Designing a minibinder against a bacterial four-helix bundle protein

A lone phenylalanine stands out at this site, among aliphatic side chains and a border rich in lysine. It belongs to the target, a four-helix bundle protein from candidate-phyla bacteria.

Target sequence: MTTSNPLPEKALRFSIHAVQVCQKMIKQREYVLSKQLLKSATSIGANIEEAKYAQSKRDFLSKMNIALKEASETQYWIKVIRASGYGSDEVWNPLATEAHELTALLVAITKTLKRKLQLENDDHC

Starting binder, 66 residues: MSKVDEKEVKKKAKEFVKKHDKKEIKENQEYLFYLEAASISDDEDLTIDEKVEATELFIDEVEKLL

Backbone model:
Amino acid sequence: MTTSNPLPEKALRFSIHAVQVCQKMIKQREYVLSKQLLKSATSIGANIEEAKYAQSKRDFLSKMNIALKEASETQYWIKVIRASGYGSDEVWNPLATEAHELTALLVAITKTLKRKLQLENDDHC
Amino acid sequence: MSKVDEKEVKKKAKEFVKKHDKKEIKENQEYLFYLEAASISDDEDLTIDEKVEATELFIDEVEKLL
């Protein structure tokens, strides 16, 4: 049986995984970096969910660009936390890979939509 | 060398348009299928770059059919 995994579902699974990792950090009394990671990581999916109800193509692109910015910020926080000596590669490698995949997919989607919006503007003239 | 099977991606794009009716896609915020495109790249044998390539190709093929 084939299981569909569209972008909102990928982002939700990432958010849940990020929550689990951040909960481990909080148990170790790391409250500052874990809060930054948790906020940006869960915002990716939240903005993708908002994009489902966009009022226009440009509104949809705007929401997806916000999700992309949050994905980029998430990758940054993962790098900072790893460089600071928290956790092991066994914890961080899967999460970092997921964040990179989300970022790459968001870039592909926003780039393609931006190109299509430019073509529509040219045709309108 | 890309492991992306372009014929399979195009086949899935045609199946998607058949399943969701062109009129429905166009009238109901036609860009929402962009969110579904990530499913085409859900193959752990693909690198992230290959997943992006498949996703972009799927989007382009669906738009050609609309």

Nothing here is measured in the lab: structures and outcomes alike are computed predictions. Each step makes replacements in the parent, meaning the best design so far.

At the start, the binder's third helix sets Tyr31, Tyr34 and Leu35 around target Phe60. Its fourth helix runs along the target's last helix, pairing acidic side chains with target Lys111, Arg115 and Lys116. From the connecting loop, binder Asp42 forms a salt bridge with target Lys10.

1. In mutant E30F+Y31I, predicted target binding is diminished. Binder Phe30 lies against target Ser56, Lys57 and Phe60 but gives up the glutamate's salt bridge to Lys57. Binder Ile31 keeps target Phe60 and trades Ser56 and Lys57 for Lys52. Either replacement could be responsible, and the parent stays.

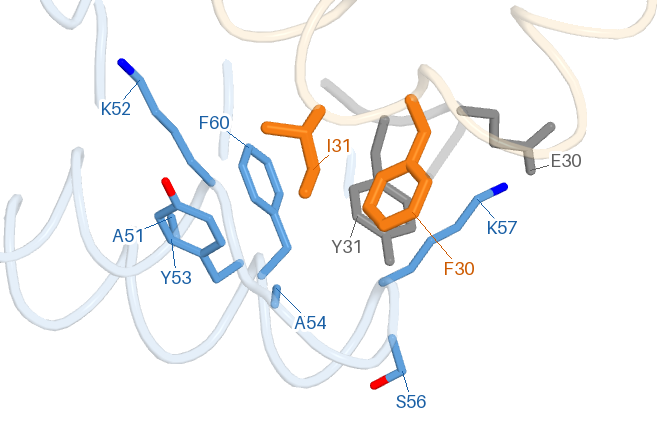
E30F+Y31I near target Lys52, Ser56, Lys57 and Phe60, with old side chains gray, new ones orange and target residues blue. Here and below, any dashes link polar atoms that lie close in one sampled model; the text follows the consensus of the predictions, so the two can differ.

2. Incorporating E30Q+L35I+I48A is predicted to reduce affinity. Binder Leu35 has a backbone hydrogen bond to target Leu7 and reaches Met64; in a shifted pose, Ile35 does neither, though it still meets target Pro8 and Phe60. Binder Gln30 loses target Lys57, and binder Ala48 loses target His100 and Glu101. With losses at every replaced position, blame cannot be apportioned, and none is kept.

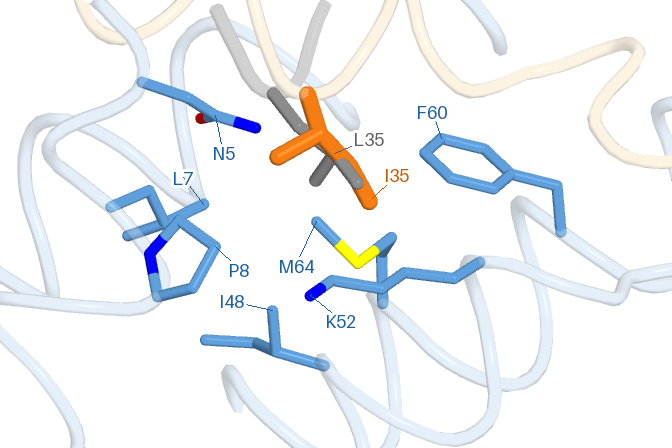
L35I beside target Leu7, Pro8, Lys52, Phe60 and Met64.

3. The modelled interface after I59V is plausibly more stable, and this becomes the parent. Binder Val59, a methyl group shorter, rests on target Thr112 as the isoleucine does. The pose shifts, bringing binder Ile48 onto target Ala104 while breaking the salt bridge to target Lys57 and the backbone bond to target Leu7. These contacts do not readily explain the gain.

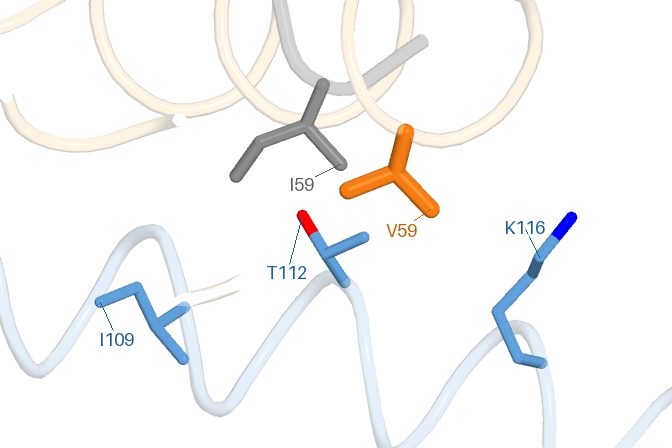
I59V with target Ile109, Thr112 and Lys116.

4. In mutant F33Y+L35F, predicted binding is enhanced, and both replacements carry forward. In the parent, binder Leu35 touches only target Phe60, whereas Phe35 also reaches target Leu7, Pro8, Ile48, Lys52 and Met64. The ring probably fills this largely hydrophobic patch better. Binder position 33 has no lasting contact before or after, although its contribution cannot be separated out.

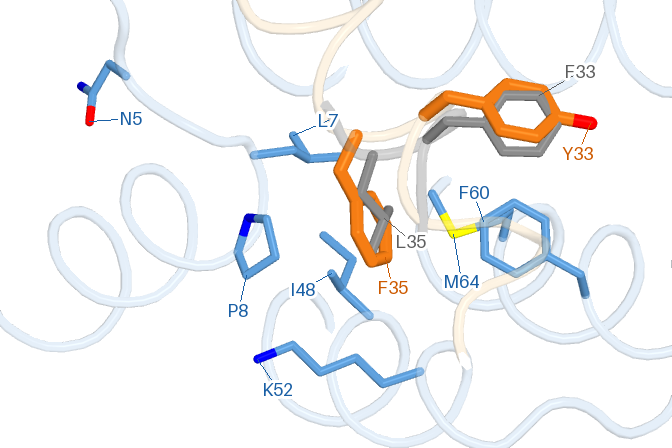
F33Y+L35F with target Leu7, Pro8, Ile48, Phe60 and Met64.

5. Incorporating E30F+E44P is expected to boost affinity, giving a new parent. Binder Glu30 is by now disengaged, and Phe30 adds contact with target Ser56, Lys57 and Phe60. Binder Pro44 only grazes target Glu101 but removes a negative charge from beside it. Both changes could help. E30F also appears in the losing first step, but with a different partner and with a salt bridge to forfeit.

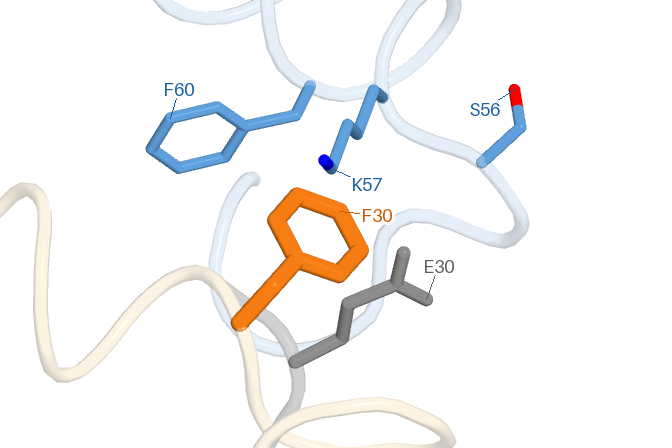
E30F beside target Ser56, Lys57 and Phe60.

6. The computed interface after Y34L is plausibly less stable, so the parent stands. Binder Tyr34 spans target Phe60, Thr112 and Leu113, while leucine retains only Phe60. It seems to lack the reach to bridge these target helices, and new packing elsewhere does not compensate.

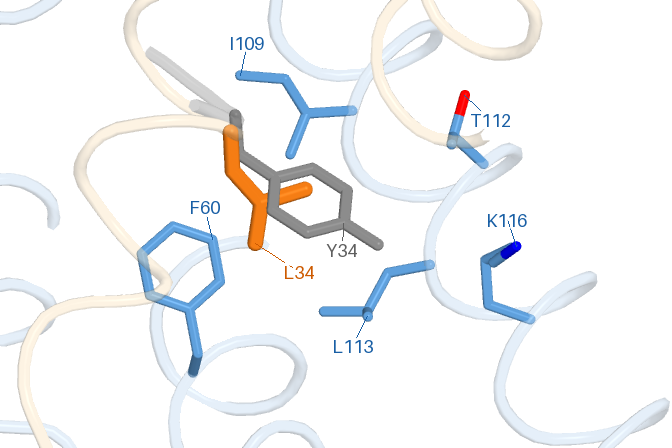
Y34L with target Phe60, Ile109, Thr112 and Leu113.

7. In mutant D42W+D60N, predicted binding is diminished, and neither replacement is kept. Binder Trp42 spreads over target Lys10, Glu101, Leu102 and Leu105 but cannot form the salt bridge to Lys10. Binder Asn60 exchanges salt bridges to target Arg115 and Lys116 for a hydrogen bond to Lys116. Lost charge pairing may outweigh the added packing.

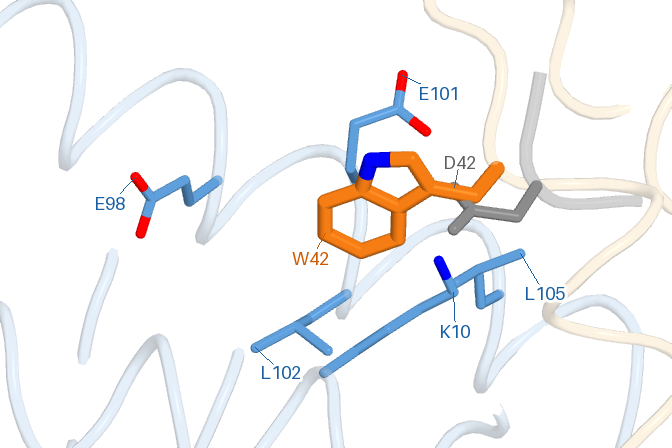
D42W among target Lys10, Glu101, Leu102 and Leu105.

8. Incorporating Y34N+F35Y+S39G is predicted to boost affinity, and the result becomes the parent. The pose shifts and the third helix reassigns its contacts. Binder Asn34 makes a backbone hydrogen bond to target Leu7 and nestles against Pro8 and Met64. Binder Tyr35 sits on target Pro6 and Pro8, and binder Gly39 just brushes target Ser4. Meanwhile, binder Phe30 moves onto target Pro8 and Ile48, and binder Tyr33 now covers target Phe60, Ile109, Thr112 and Leu113. That handover may be why losing binder Tyr34 is tolerated here but not in step 6, though no single replacement can be credited.

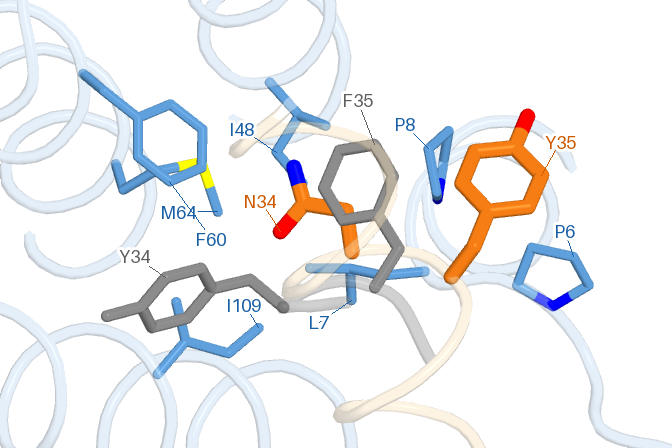
Y34N+F35Y near target Pro6, Leu7, Pro8, Phe60 and Met64, with the old binder laid onto the new pose.

9. The modelled interface after Y33L is plausibly far less stable, and the tyrosine stays. Binder Leu33 holds none of the ring's contacts with target Phe60, Ile109, Thr112 and Leu113. The pose moves too, returning binder Phe30 from target Pro8 and Ile48 to Ser56 and Lys57. This suggests that the tyrosine anchors the new arrangement.

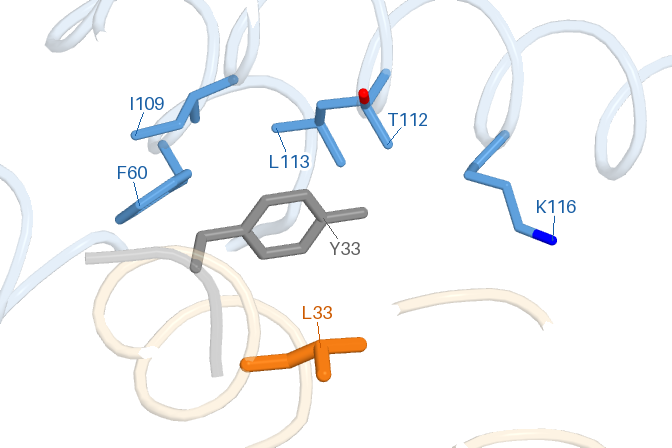
Y33L with target Phe60, Ile109, Thr112 and Leu113.

10. In mutant Q29E+D60W, predicted binding is sharply diminished, leaving the parent in place. Binder Glu29 keeps the glutamine's contact with target Lys57 but loses Phe60. Binder Trp60 reaches target Leu119 at the cost of salt bridges to Arg115 and Lys116. An acid probably suits that basic patch better, but either replacement could drive the drop.

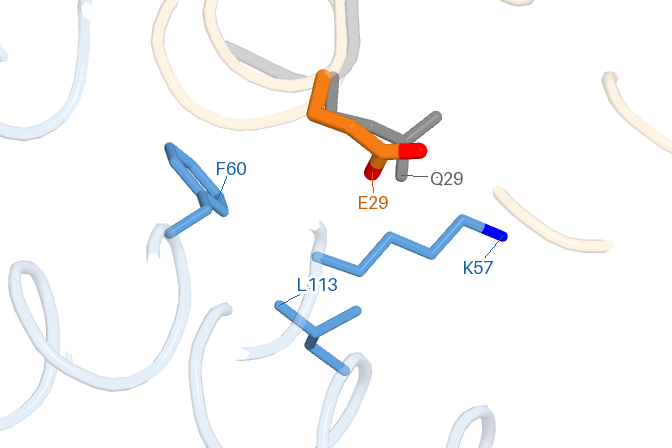
Q29E near target Lys57, Phe60 and Leu113.

11. Incorporating V52A is expected to reduce affinity, so valine is retained. Binder Val52 touches target Ala108 and Lys111, whereas alanine reaches only Ala108. Opposite so small a target residue, the binder probably has to supply the bulk that closes the gap between helices.

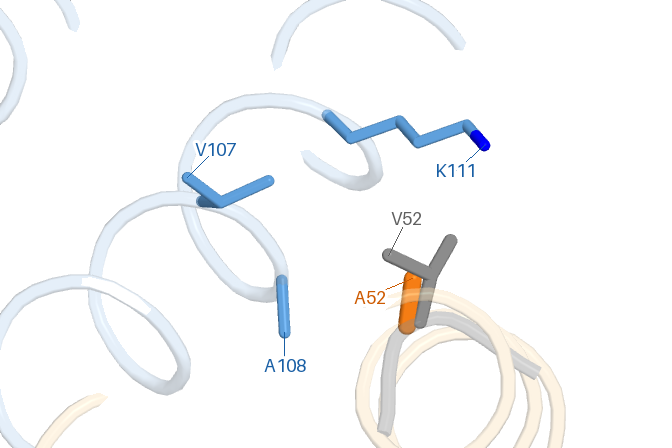
V52A facing target Val107, Ala108 and Lys111.

12. The computed interface after Y33W is plausibly far less stable, and the parent is unchanged. Binder Trp33 leaves the tyrosine's site and merely skims target Lys116, while binder Gln29 loses target Phe60. Being aromatic is apparently not enough; the larger indole may not fit between the target helices.

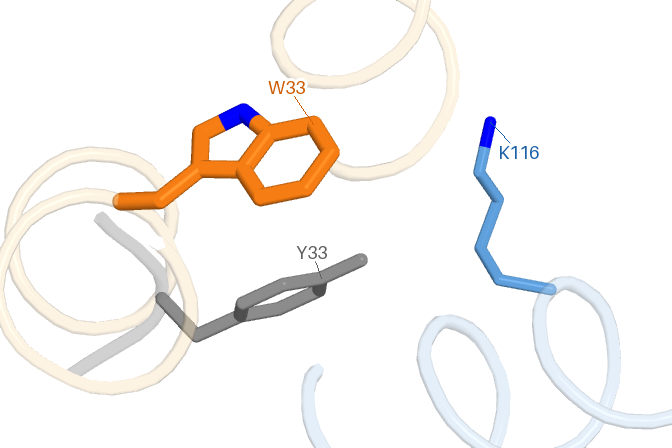
Y33W and target Lys116, with the old binder laid onto the new pose.

13. In mutant Y33Q+D42Q+D60K, predicted binding is greatly diminished, and the variant is dropped. No reliable pose emerges, so new contacts cannot be read. The replacements remove the binder's Tyr33 ring and the acids that pair with target Lys10, Arg115 and Lys116, and any of these losses could matter.

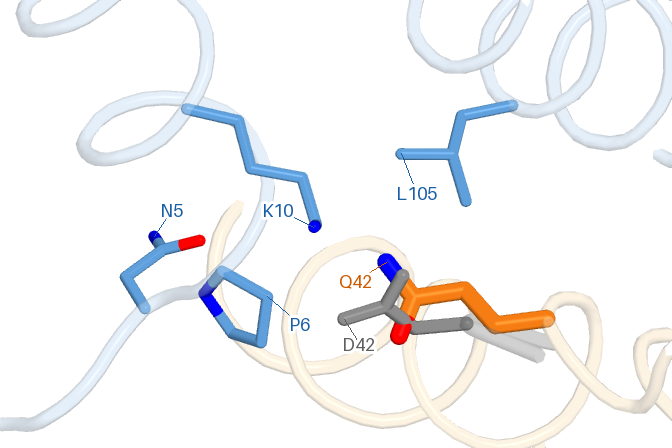
D42Q with target Asn5, Pro6, Lys10 and Leu105.

14. Incorporating D42Y is predicted to reduce affinity severely, so aspartate stays. Binder Tyr42 still leans on target Lys10, but without the salt bridge. As a lone replacement, it suggests that this charge pair is worth more than relief from the nearby negative charge of target Glu101, consistent with the tryptophan and glutamine variants.

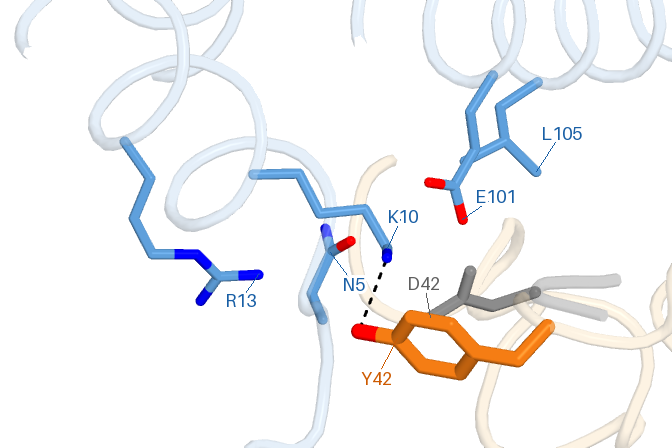
D42Y near target Lys10, Arg13, Glu101 and Leu105.

15. The modelled interface after K12N+G39L+E56W is plausibly much less stable, and nothing carries forward. Binder Trp56 lies along target Arg115, Lys116 and Leu119, but the salt bridges from binder Glu56 and Asp60 to target Arg115 are gone. Binder Asn12 and Leu39 lose only glancing contacts with target Thr2 and Ser4. Lost charge pairing is a likely cause, though it is not isolated.

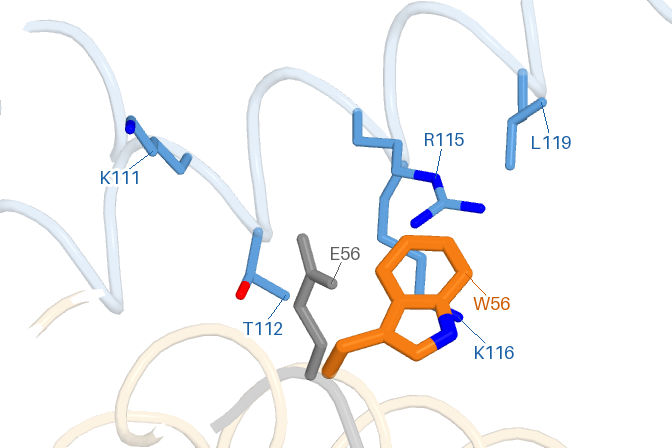
E56W beside target Thr112, Arg115, Lys116 and Leu119.

16. In mutant Y33I+Y35N, predicted binding is strongly diminished, and the parent holds. Binder Ile33 loses hold of the target, and binder Asn35 keeps target Pro8 but not Pro6. The pose shifts, with binder Phe30 retreating to target Ser56 and Lys57 as in step 9. That resemblance points to the loss of binder Tyr33, although Y35N may contribute.

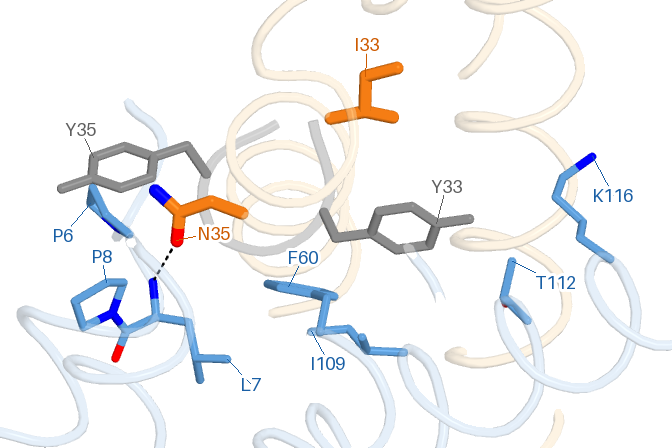
Y33I+Y35N near target Pro6, Pro8, Phe60, Ile109 and Thr112, with the old binder laid onto the new pose.

The best design is the one from step 8, carrying E30F+F33Y+Y34N+L35Y+S39G+E44P+I59V relative to the start. It is predicted to bind far better than the starting binder, and its interface is modelled with confidence.

Final sequence: MSKVDEKEVKKKAKEFVKKHDKKEIKENQFYLYNYEAAGISDDPDLTIDEKVEATELFVDEVEKLL

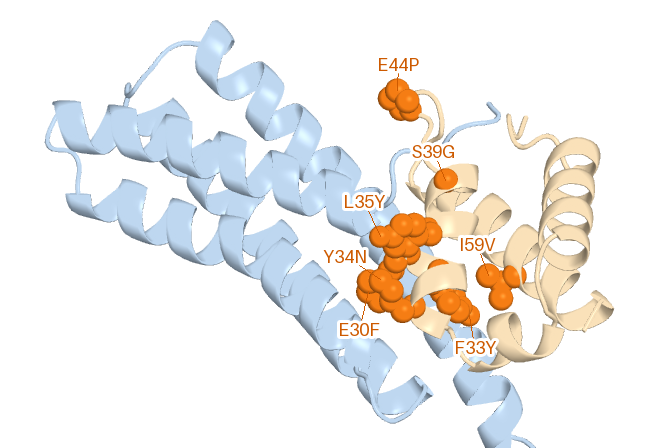
The whole final complex, with the target pale blue, the binder pale orange and side chains that differ from the start as orange spheres.

The predictions favor a binder that covers the hydrophobic surface around target Phe60 with well-fitted rings. In the final pose, that means tyrosine at binder position 33, bridging to target Ile109, Thr112 and Leu113, and phenylalanine at binder position 30, against target Pro8 and Ile48. Beside them, binder Gln29 touches target Phe60, binder Asn34 pairs its backbone with target Leu7, and binder Tyr35 covers target Pro6 and Pro8.

Along the target's last helix, they favor medium-sized aliphatic side chains, as in binder Ile48, Val52 and Val59. At the edges they favor acids: binder Asp42 for target Lys10, and binder Glu56, Asp60 and Glu63 for target Arg115 and Lys116, though only position 42 among these is tested alone. They disfavor aliphatic residues or tryptophan at binder position 33, shrinking position 52 to alanine, and trading a salt-bridging acid for a bulky aromatic.